Researcher: A histidine sits on a helix of holo-[acyl-carrier-protein] synthase from Paenibacillaceae, beside a patch of small hydrophobic residues. That surface is our target, and the binder is an antibody Fv, numbered sequentially along each chain.

Target sequence: MIIGIGLDVVEMERMARLLAGDTGRKFAERVLTAAELVHYAGMQPRRAVEFAAGRFAAKEAVVKAFGCGIGATVGFRDIELLPDPSGRPMCRLGADAWERLGLPEAGHSIHVAITHERKLAAATAIVETVNAG

Starting design: VH: EVQLQQSGPELVQPGASVKISCKTSGYTGTLLLTHWVKQSHGKSLEWIGGIVPALDAKSYKQSFKDKATLTVDKSSSTAYMELNSLTSEDSAVYYCATNSFEYWGQGTLVTVSA VL: DILLTQSPAILSVSPGERVSFSCRASQSINDNLHWFQQRINGSPRLLIEYASERASGIPSRFSGSGSGTDFTLTINSVESEDIADYYCQQTLVIAYTFGSGTKLEIK

In silico complex, binder last:
Amino acid sequence: MIIGIGLDVVEMERMARLLAGDTGRKFAERVLTAAELVHYAGMQPRRAVEFAAGRFAAKEAVVKAFGCGIGATVGFRDIELLPDPSGRPMCRLGADAWERLGLPEAGHSIHVAITHERKLAAATAIVETVNAG
Amino acid sequence: EVQLQQSGPELVQPGASVKISCKTSGYTGTLLLTHWVKQSHGKSLEWIGGIVPALDAKSYKQSFKDKATLTVDKSSSTAYMELNSLTSEDSAVYYCATNSFEYWGQGTLVTVSA
Amino acid sequence: DILLTQSPAILSVSPGERVSFSCRASQSINDNLHWFQQRINGSPRLLIEYASERASGIPSRFSGSGSGTDFTLTINSVESEDIADYYCQQTLVIAYTFGSGTKLEIK
């Protein structure tokens, strides 16, 4: 059963400006998990902007699917999006965030799709209940 | 020009630990990422993990999480990889490399004697 | 992990010949495939980034093509200095992975 759907869109030019200089380091640290930051640091600048924009849009979409915003309940770094073996973004939410949401991790699945084009990054998220094992 | 200078060869006994250094010079960016790569004799390359000290971030291949520990001394621009509980399977050449693998160290041969 | 299958294991060619190296990914990696050269007793050397972009200082006889799952490195006219092992690598998914390599020999 689907319990929530989220969508978010981010302008690439805005993301590029946010990532510029020392302000960009702090922005990246605020938005990306440790594993995402290692990946980000290994990219050419243009690809790093696309990566960060996609992850920002996706994390916003995830919290919208839960019916909240980025904040005390679910922060940016509570959400980790890395590709699964099929190449699709796999979303993992931290244990503390599941607790703050009042939801059991085992009973839920989060699905995310991310797309990019020259001016925009967009992401969708679906949260559904699943059979707990 | 970016250069990575690694510490010299190591001959160690099984069960011991070894710490390999990689000093980076000439890097002008703000987000140095140091990768570590294993190459067993006559075999392909295997990514171990990477560390970005400026972002206080590191990531490991799952199979190396209990084998390798990555650290950095920021004052000397030197990255370290410590390998613990060594076995003959750990005998290899170990490389460090930068961000997009554009610069590589010369390699450090680790030999674990029987 | 994403498996990279390189073929053939060994290429044996004469100087001046055109040679192609194949790398197949177990899933789509878009253009996140890179090529490296490793001469005997040398460190890996980045040749091609993102399937088709030559790295700085790499001779124009090296080129790369492909997207998705099938990738090709080509040396248009092989020189004796090109004797080496060649590896592909993907960087879409952590952990990053390398192919098993193709050895280039000169007849």

How do they meet?

Modeller: Every structure and binding effect here is a computed prediction, with no laboratory measurement behind it. The histidine is target H39, met by VL L92, I94 and Y96 of CDR-L3. VH covers the neighbouring target residues A34, A35, L37, V38 and A41, and reaches R25 and E29. VL also meets target Q44, R47 and the stretch from P83 to S86. Each step is compared with the reference, the best design so far.

Researcher: Should VH L33K + VL I94V bind worse than the starting design?

Modeller: Yes, it is predicted to be far worse. VH L33 in CDR-H1 rests on target V38 and A41, and VL I94 lies against H39. The variant cannot be placed reliably, so its contacts are unknown. Burying a lysine's charge against a nonpolar patch is a plausible cost, but the mutations are not separated. Neither is kept.

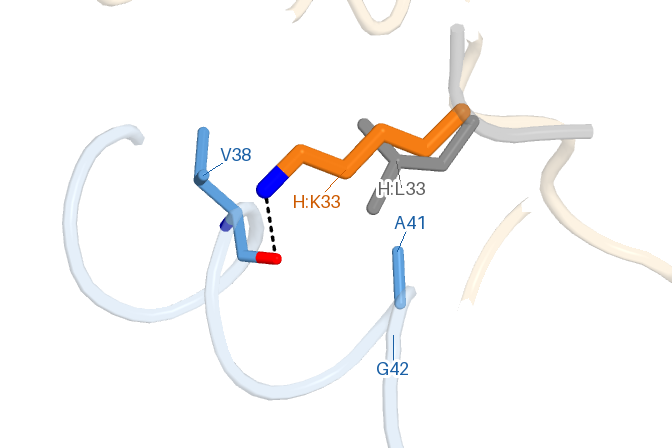
VH L33K beside target V38, A41 and G42, with the old side chain gray, the new one orange and target residues blue. Here and below, any dashes link polar atoms that lie close in one sampled model; some don't hold up in repeat predictions, and the text doesn't count them.

Researcher: Is the interaction likely to be reinforced by VH K58T?

Modeller: No, it is predicted to stay about the same, and the reference stands. Lysine and threonine at this CDR-H2 position both just graze target A34 and V38, which suggests the side chain contributes little.

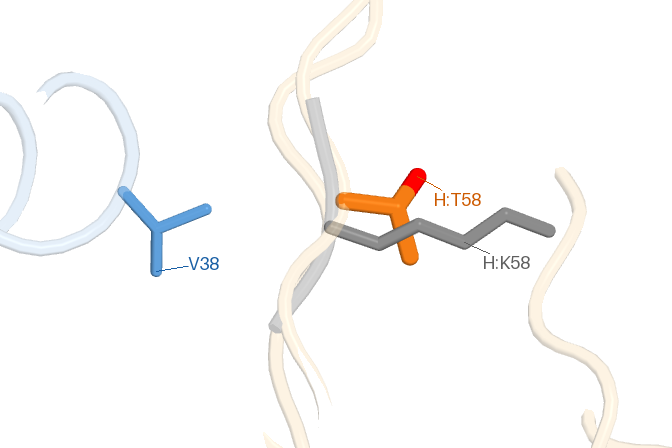
VH K58T near target V38.

Researcher: Does VL Q27N + Y96H leave affinity intact?

Modeller: Yes, predicted affinity is about intact, and the reference stays. VL Q27 in CDR-L1 hydrogen-bonds to the backbone of target P85 and S86, whereas the shorter asparagine only leans on S86. VL Y96 presses against target H39 and hydrogen-bonds to it, while histidine hardly reaches it. Elsewhere, VL E49 gains a hydrogen bond to target Q44 and VL L92 meets G87, perhaps offsetting those losses.

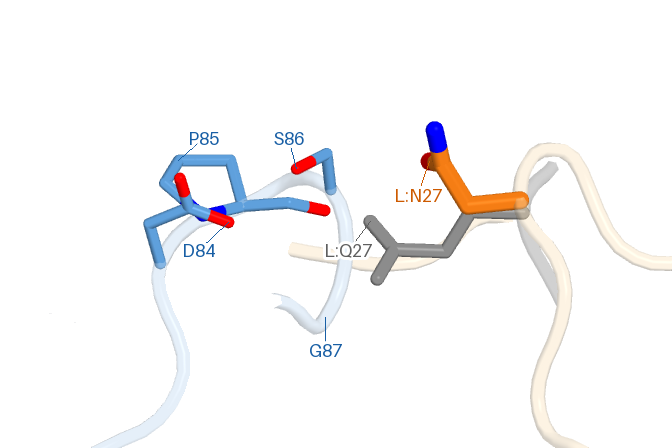
VL Q27N beside target D84, P85, S86 and G87.

Researcher: Will VH S59T let the binder engage more strongly?

Modeller: No, about as strongly in the prediction, so serine stays. Both residues sit against target A35 and V38 from CDR-H2, and threonine's extra methyl finds no new partner.

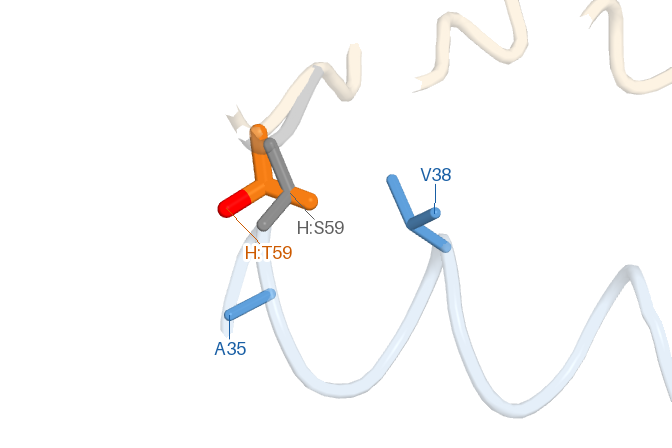
VH S59T beside target A35 and V38.

Researcher: Is binding gained or reduced with VH L55A?

Modeller: Predicted binding is gained, and this becomes the reference. The CDR-H2 leucine spans target R25, E29 and L37, while alanine touches only E29. VH V52 gives up target A41, but VH L31 settles against Y40 and A41, and VL E49 hydrogen-bonds to Q44. My inference is that a bulky hydrocarbon suits this charged spot poorly, and trimming it lets neighbouring loops seat better.

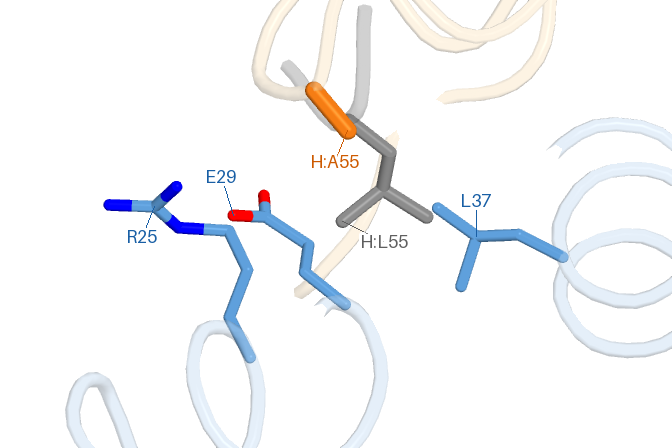
VH L55A beside target R25, E29 and L37.

Researcher: Should VH L33P + A54R with VL L92F + Y96H bind worse than that reference?

Modeller: Yes, far worse by prediction, so none is kept. VH R54 forms a salt bridge with target E29 but brings its positive charge close to R25. VH P33 retains target A41 and loses V38, while VH L31 comes away from R25, Y40 and A41. VL H96 and the backbone at VL F92 hydrogen-bond to target H39. Charge repulsion and a disturbed CDR-H1 are plausible causes, though neither is isolated.

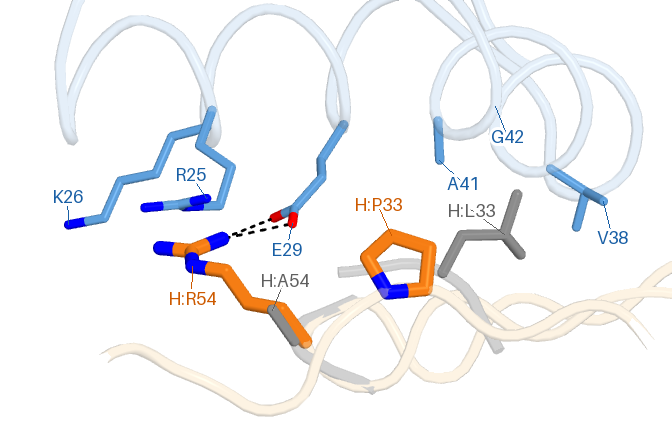
VH A54R and L33P with target R25, K26, E29, V38, A41 and G42.

Researcher: Is VH V52W + A54D + A57F with VL D31W likely to reinforce the interaction?

Modeller: No, it is expected to undermine it severely, and the reference holds. There, VH V52 meets target V38, VH A54 meets R25, and VH A57 meets A34 and L37, while VL D31 forms a salt bridge with R47. The variant has no trustworthy bound arrangement. Large aromatics may overfill these spaces, and tryptophan cannot supply the salt bridge, but I cannot apportion the loss.

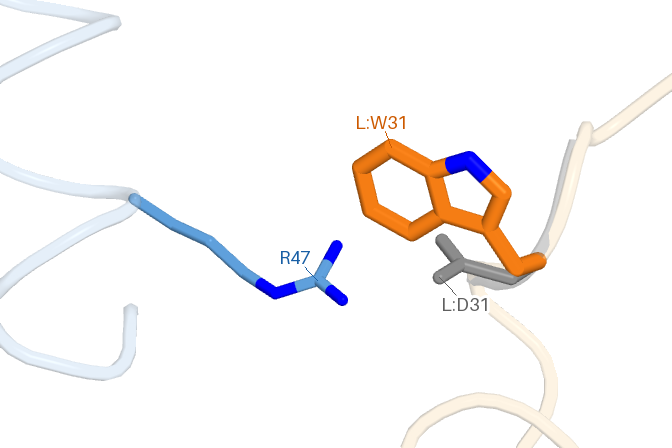
VL D31W near target R47, with the variant laid onto the earlier design's pose.

Researcher: Does VH L33M + A54G with VL Y50F + L92I leave affinity intact?

Modeller: No, predicted affinity drops sharply, and the set is discarded. VH M33 still covers target V38 and A41, and VL F50 still covers Q44 and R47. VL I92 reaches target G87, and VH P53 gains a backbone hydrogen bond to R25. However, VH G54 only brushes R25, VH V52 leaves V38, and VL Y96 loses its hold on H39. These scattered losses may add up, though they do not clearly explain so large a drop.

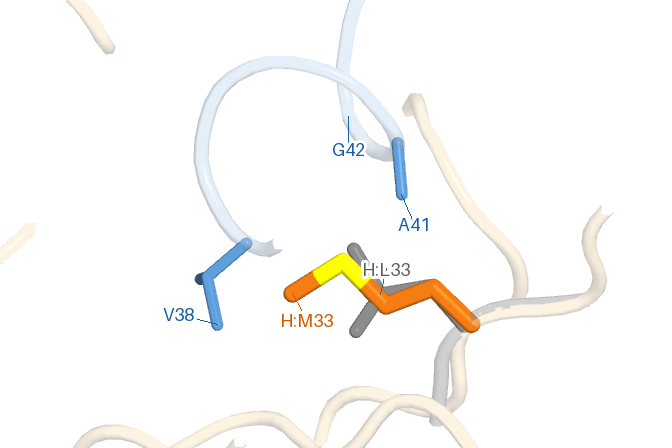
VH L33M beside target V38, A41 and G42.

Researcher: Will VH K58T give stronger engagement now that VH A55 is present?

Modeller: No, modelled binding is about as strong, so lysine stays. Threonine adds a faint touch on target A35 to those on A34 and V38, still without firm contact.

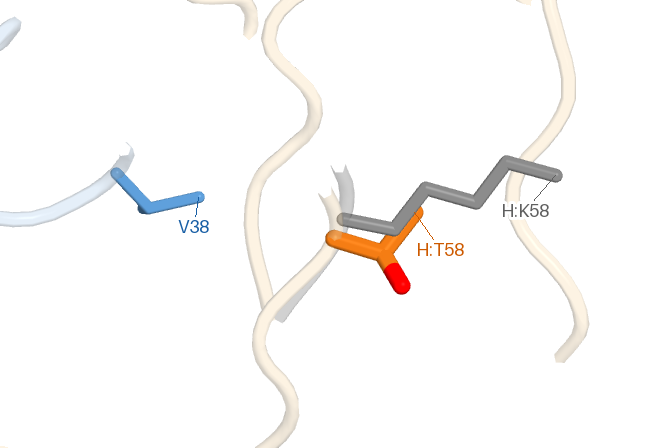
VH K58T beside target V38.

Researcher: Is binding gained or reduced with VL Y50D + Y96S?

Modeller: It is predicted to be reduced, so both tyrosines stay. VL Y50 in CDR-L2 lies across target Q44 and R47, and aspartate trades that for a salt bridge with R47. VL S96 has no lasting contact with target H39, and VH A54 slips off R25. New hydrogen bonds join VH S100 to Q44 and VL N32 to R47, but these polar gains apparently cannot replace the rings' broad contact.

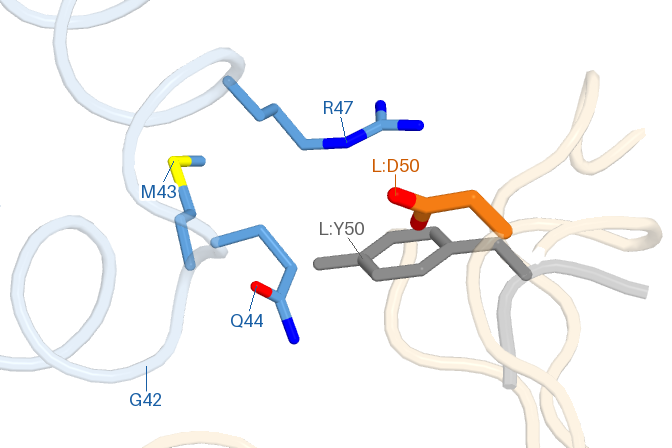
VL Y50D with target G42, M43, Q44 and R47.

Researcher: Should VL I94L bind worse than the reference?

Modeller: No, it is predicted to bind about the same, and is not adopted at this step. Isoleucine rests on target H39, while leucine lightly touches A35 and H39. Their similar size and hydrophobicity may explain the tolerance.

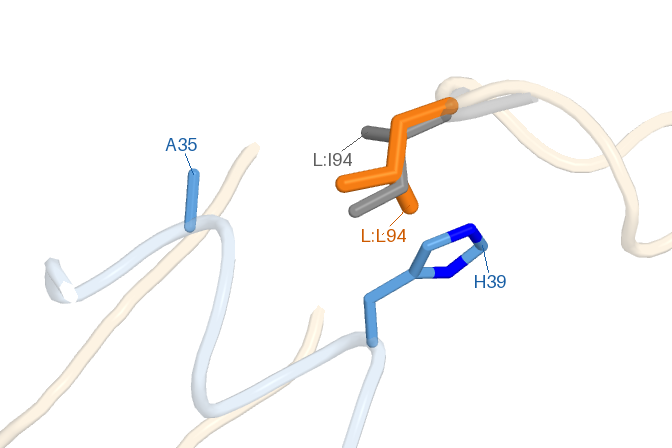
VL I94L near target A35 and H39.

Researcher: Is the interaction likely to be reinforced by VH T30V + A54S?

Modeller: Yes, it is predicted to be reinforced, and both mutations enter the reference. VH S54 keeps alanine's contact with target R25 and adds a hydrogen bond to E29. A small, uncharged hydroxyl probably suits a spot between opposite charges. In CDR-H1, VH V30 lies against target G21 and R25, where threonine only skimmed R25. VH V52 also gains target L37, and VL Y50 bonds to the Q44 backbone as VL E49 lets go of Q44. Neither mutation can take sole credit.

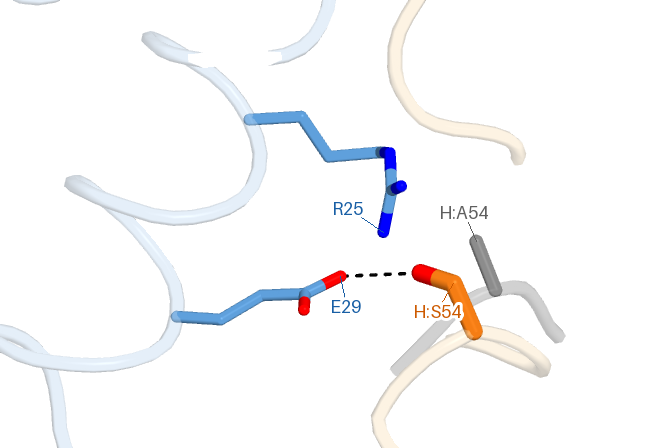
VH A54S beside target R25 and E29.

Researcher: Does VH K58T + VL L92H leave affinity intact?

Modeller: Yes, computed affinity is about unchanged, so the reference remains. VH position 58 still only grazes target A34, A35 and V38. VL H92 keeps leucine's faint touch on target H39 but not on P83, which VL V93 now meets. Neither new side chain makes a firm contact.

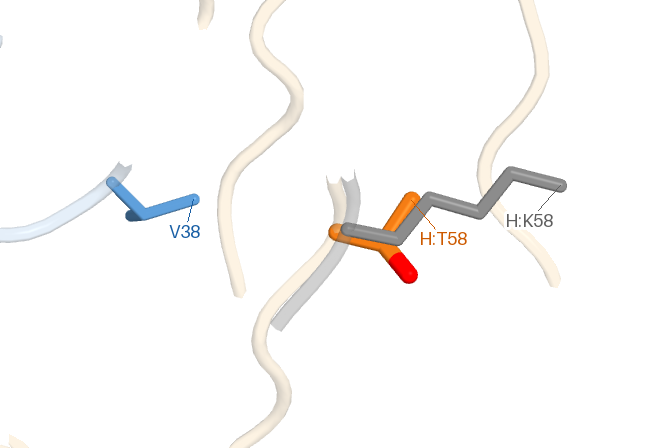
VH K58T next to target V38.

Researcher: Will VL D31N + N32F + Y50P + Y96F let the binder engage more strongly?

Modeller: No, less strongly in the prediction, and none is carried forward. Neutral VL N31 loses the salt bridge to target R47. VL P50 still touches Q44 but gives up the backbone hydrogen bond and the R47 contact, although VL F32 now leans on R47. VL F96, lacking the hydroxyl, scarcely meets target H39, and VL E53 loses its bond to Q44. Dismantling this polar network probably costs more than the new ring returns.

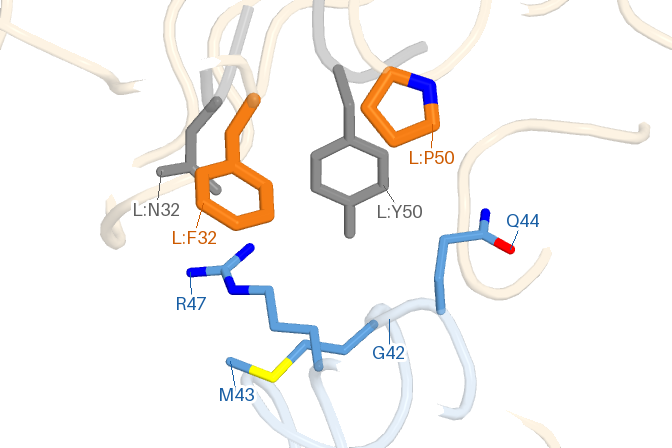
VL Y50P and N32F with target G42, M43, Q44 and R47.

Researcher: Is binding gained or reduced with VH V52I + S54A + A55L and VL V93T?

Modeller: Predicted binding is greatly reduced, so the reference stands. VH I52 adds target A41 to its contacts with L37 and V38, and VL T93 meets P83. But VH A54 cannot hydrogen-bond to target E29, VH L55 reaches nothing beyond the E29 that alanine already touched, and CDR-H1 loses contacts with G21, R25 and L37. Undoing two earlier mutations plausibly contributes, though this step does not isolate them.

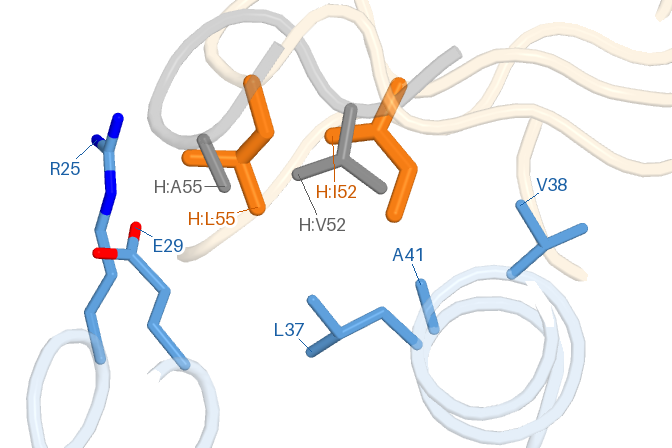
VH V52I and A55L with target R25, E29, L37, V38 and A41.

Researcher: Should VH P53V with VL E53Q + L92H + I94L bind worse than the reference?

Modeller: No, it is predicted to bind better, and it becomes the reference. VL Q53 in CDR-L2 keeps the hydrogen bond to target Q44 but loses glutamate's salt bridge with R47. VL H92 gains a backbone hydrogen bond to target H39, VL L94 rests on A35 instead of H39, and VL V93 meets P83. VH V30 loses target G21, and VH L31 loses L37.

Neither proline nor valine at VH 53 holds a target contact, so any effect there is presumably through loop shape. VL L92H and I94L each appeared in neutral steps, so the gain may come from the other mutations or the combination. The contacts do not settle it.

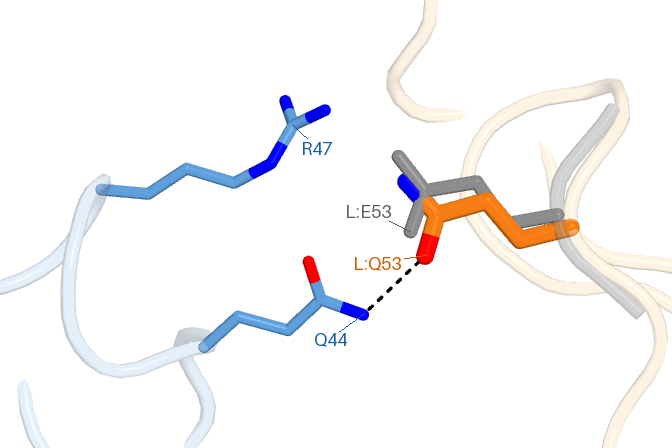
VL E53Q beside target Q44 and R47.

Researcher: Which design is best overall?

Modeller: That one, predicted to bind far better than the start. It carries VH T30V + P53V + A54S + L55A and VL E53Q + L92H + I94L.

Final design: VH: EVQLQQSGPELVQPGASVKISCKTSGYTGVLLLTHWVKQSHGKSLEWIGGIVVSADAKSYKQSFKDKATLTVDKSSSTAYMELNSLTSEDSAVYYCATNSFEYWGQGTLVTVSA VL: DILLTQSPAILSVSPGERVSFSCRASQSINDNLHWFQQRINGSPRLLIEYASQRASGIPSRFSGSGSGTDFTLTINSVESEDIADYYCQQTHVLAYTFGSGTKLEIK

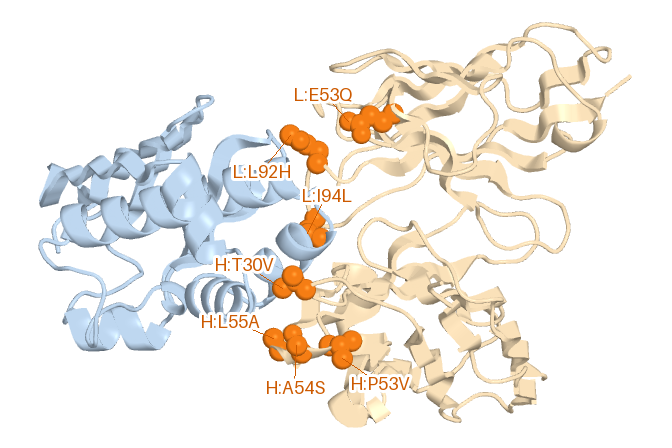
The whole final complex, with the target pale blue, the binder pale orange and side chains that differ from the start as orange spheres.

Researcher: What does this target want from a binder?

Modeller: The predictions favor moderate aliphatic side chains over target L37, V38, Y40 and A41, supplied by VH L31, L33 and V52, with VH N99 bonding to the A41 backbone. Beside target R25 and E29, they favor small, uncharged residues. Alanine at VH 55 is the only gain shown alone, while serine at VH 54 helps in company with valine at VH 30.

In VL, they favor an acid at 31 for target R47, tyrosine at 50 across Q44 and R47, and a hydrogen-bonding residue at 53 for Q44. Target H39 is held by VL Y96 and a backbone bond at VL 92, although one variant tolerates histidine at 96. The mutations tried at VH 58 and 59 matter little.

The predictions disfavor variants that replace VH L33, put charge at VH 54, crowd CDR-H2 with bulky residues or strip the VL tyrosines of their rings. Those warnings come mostly from combined mutations, so they are less certain for any single position.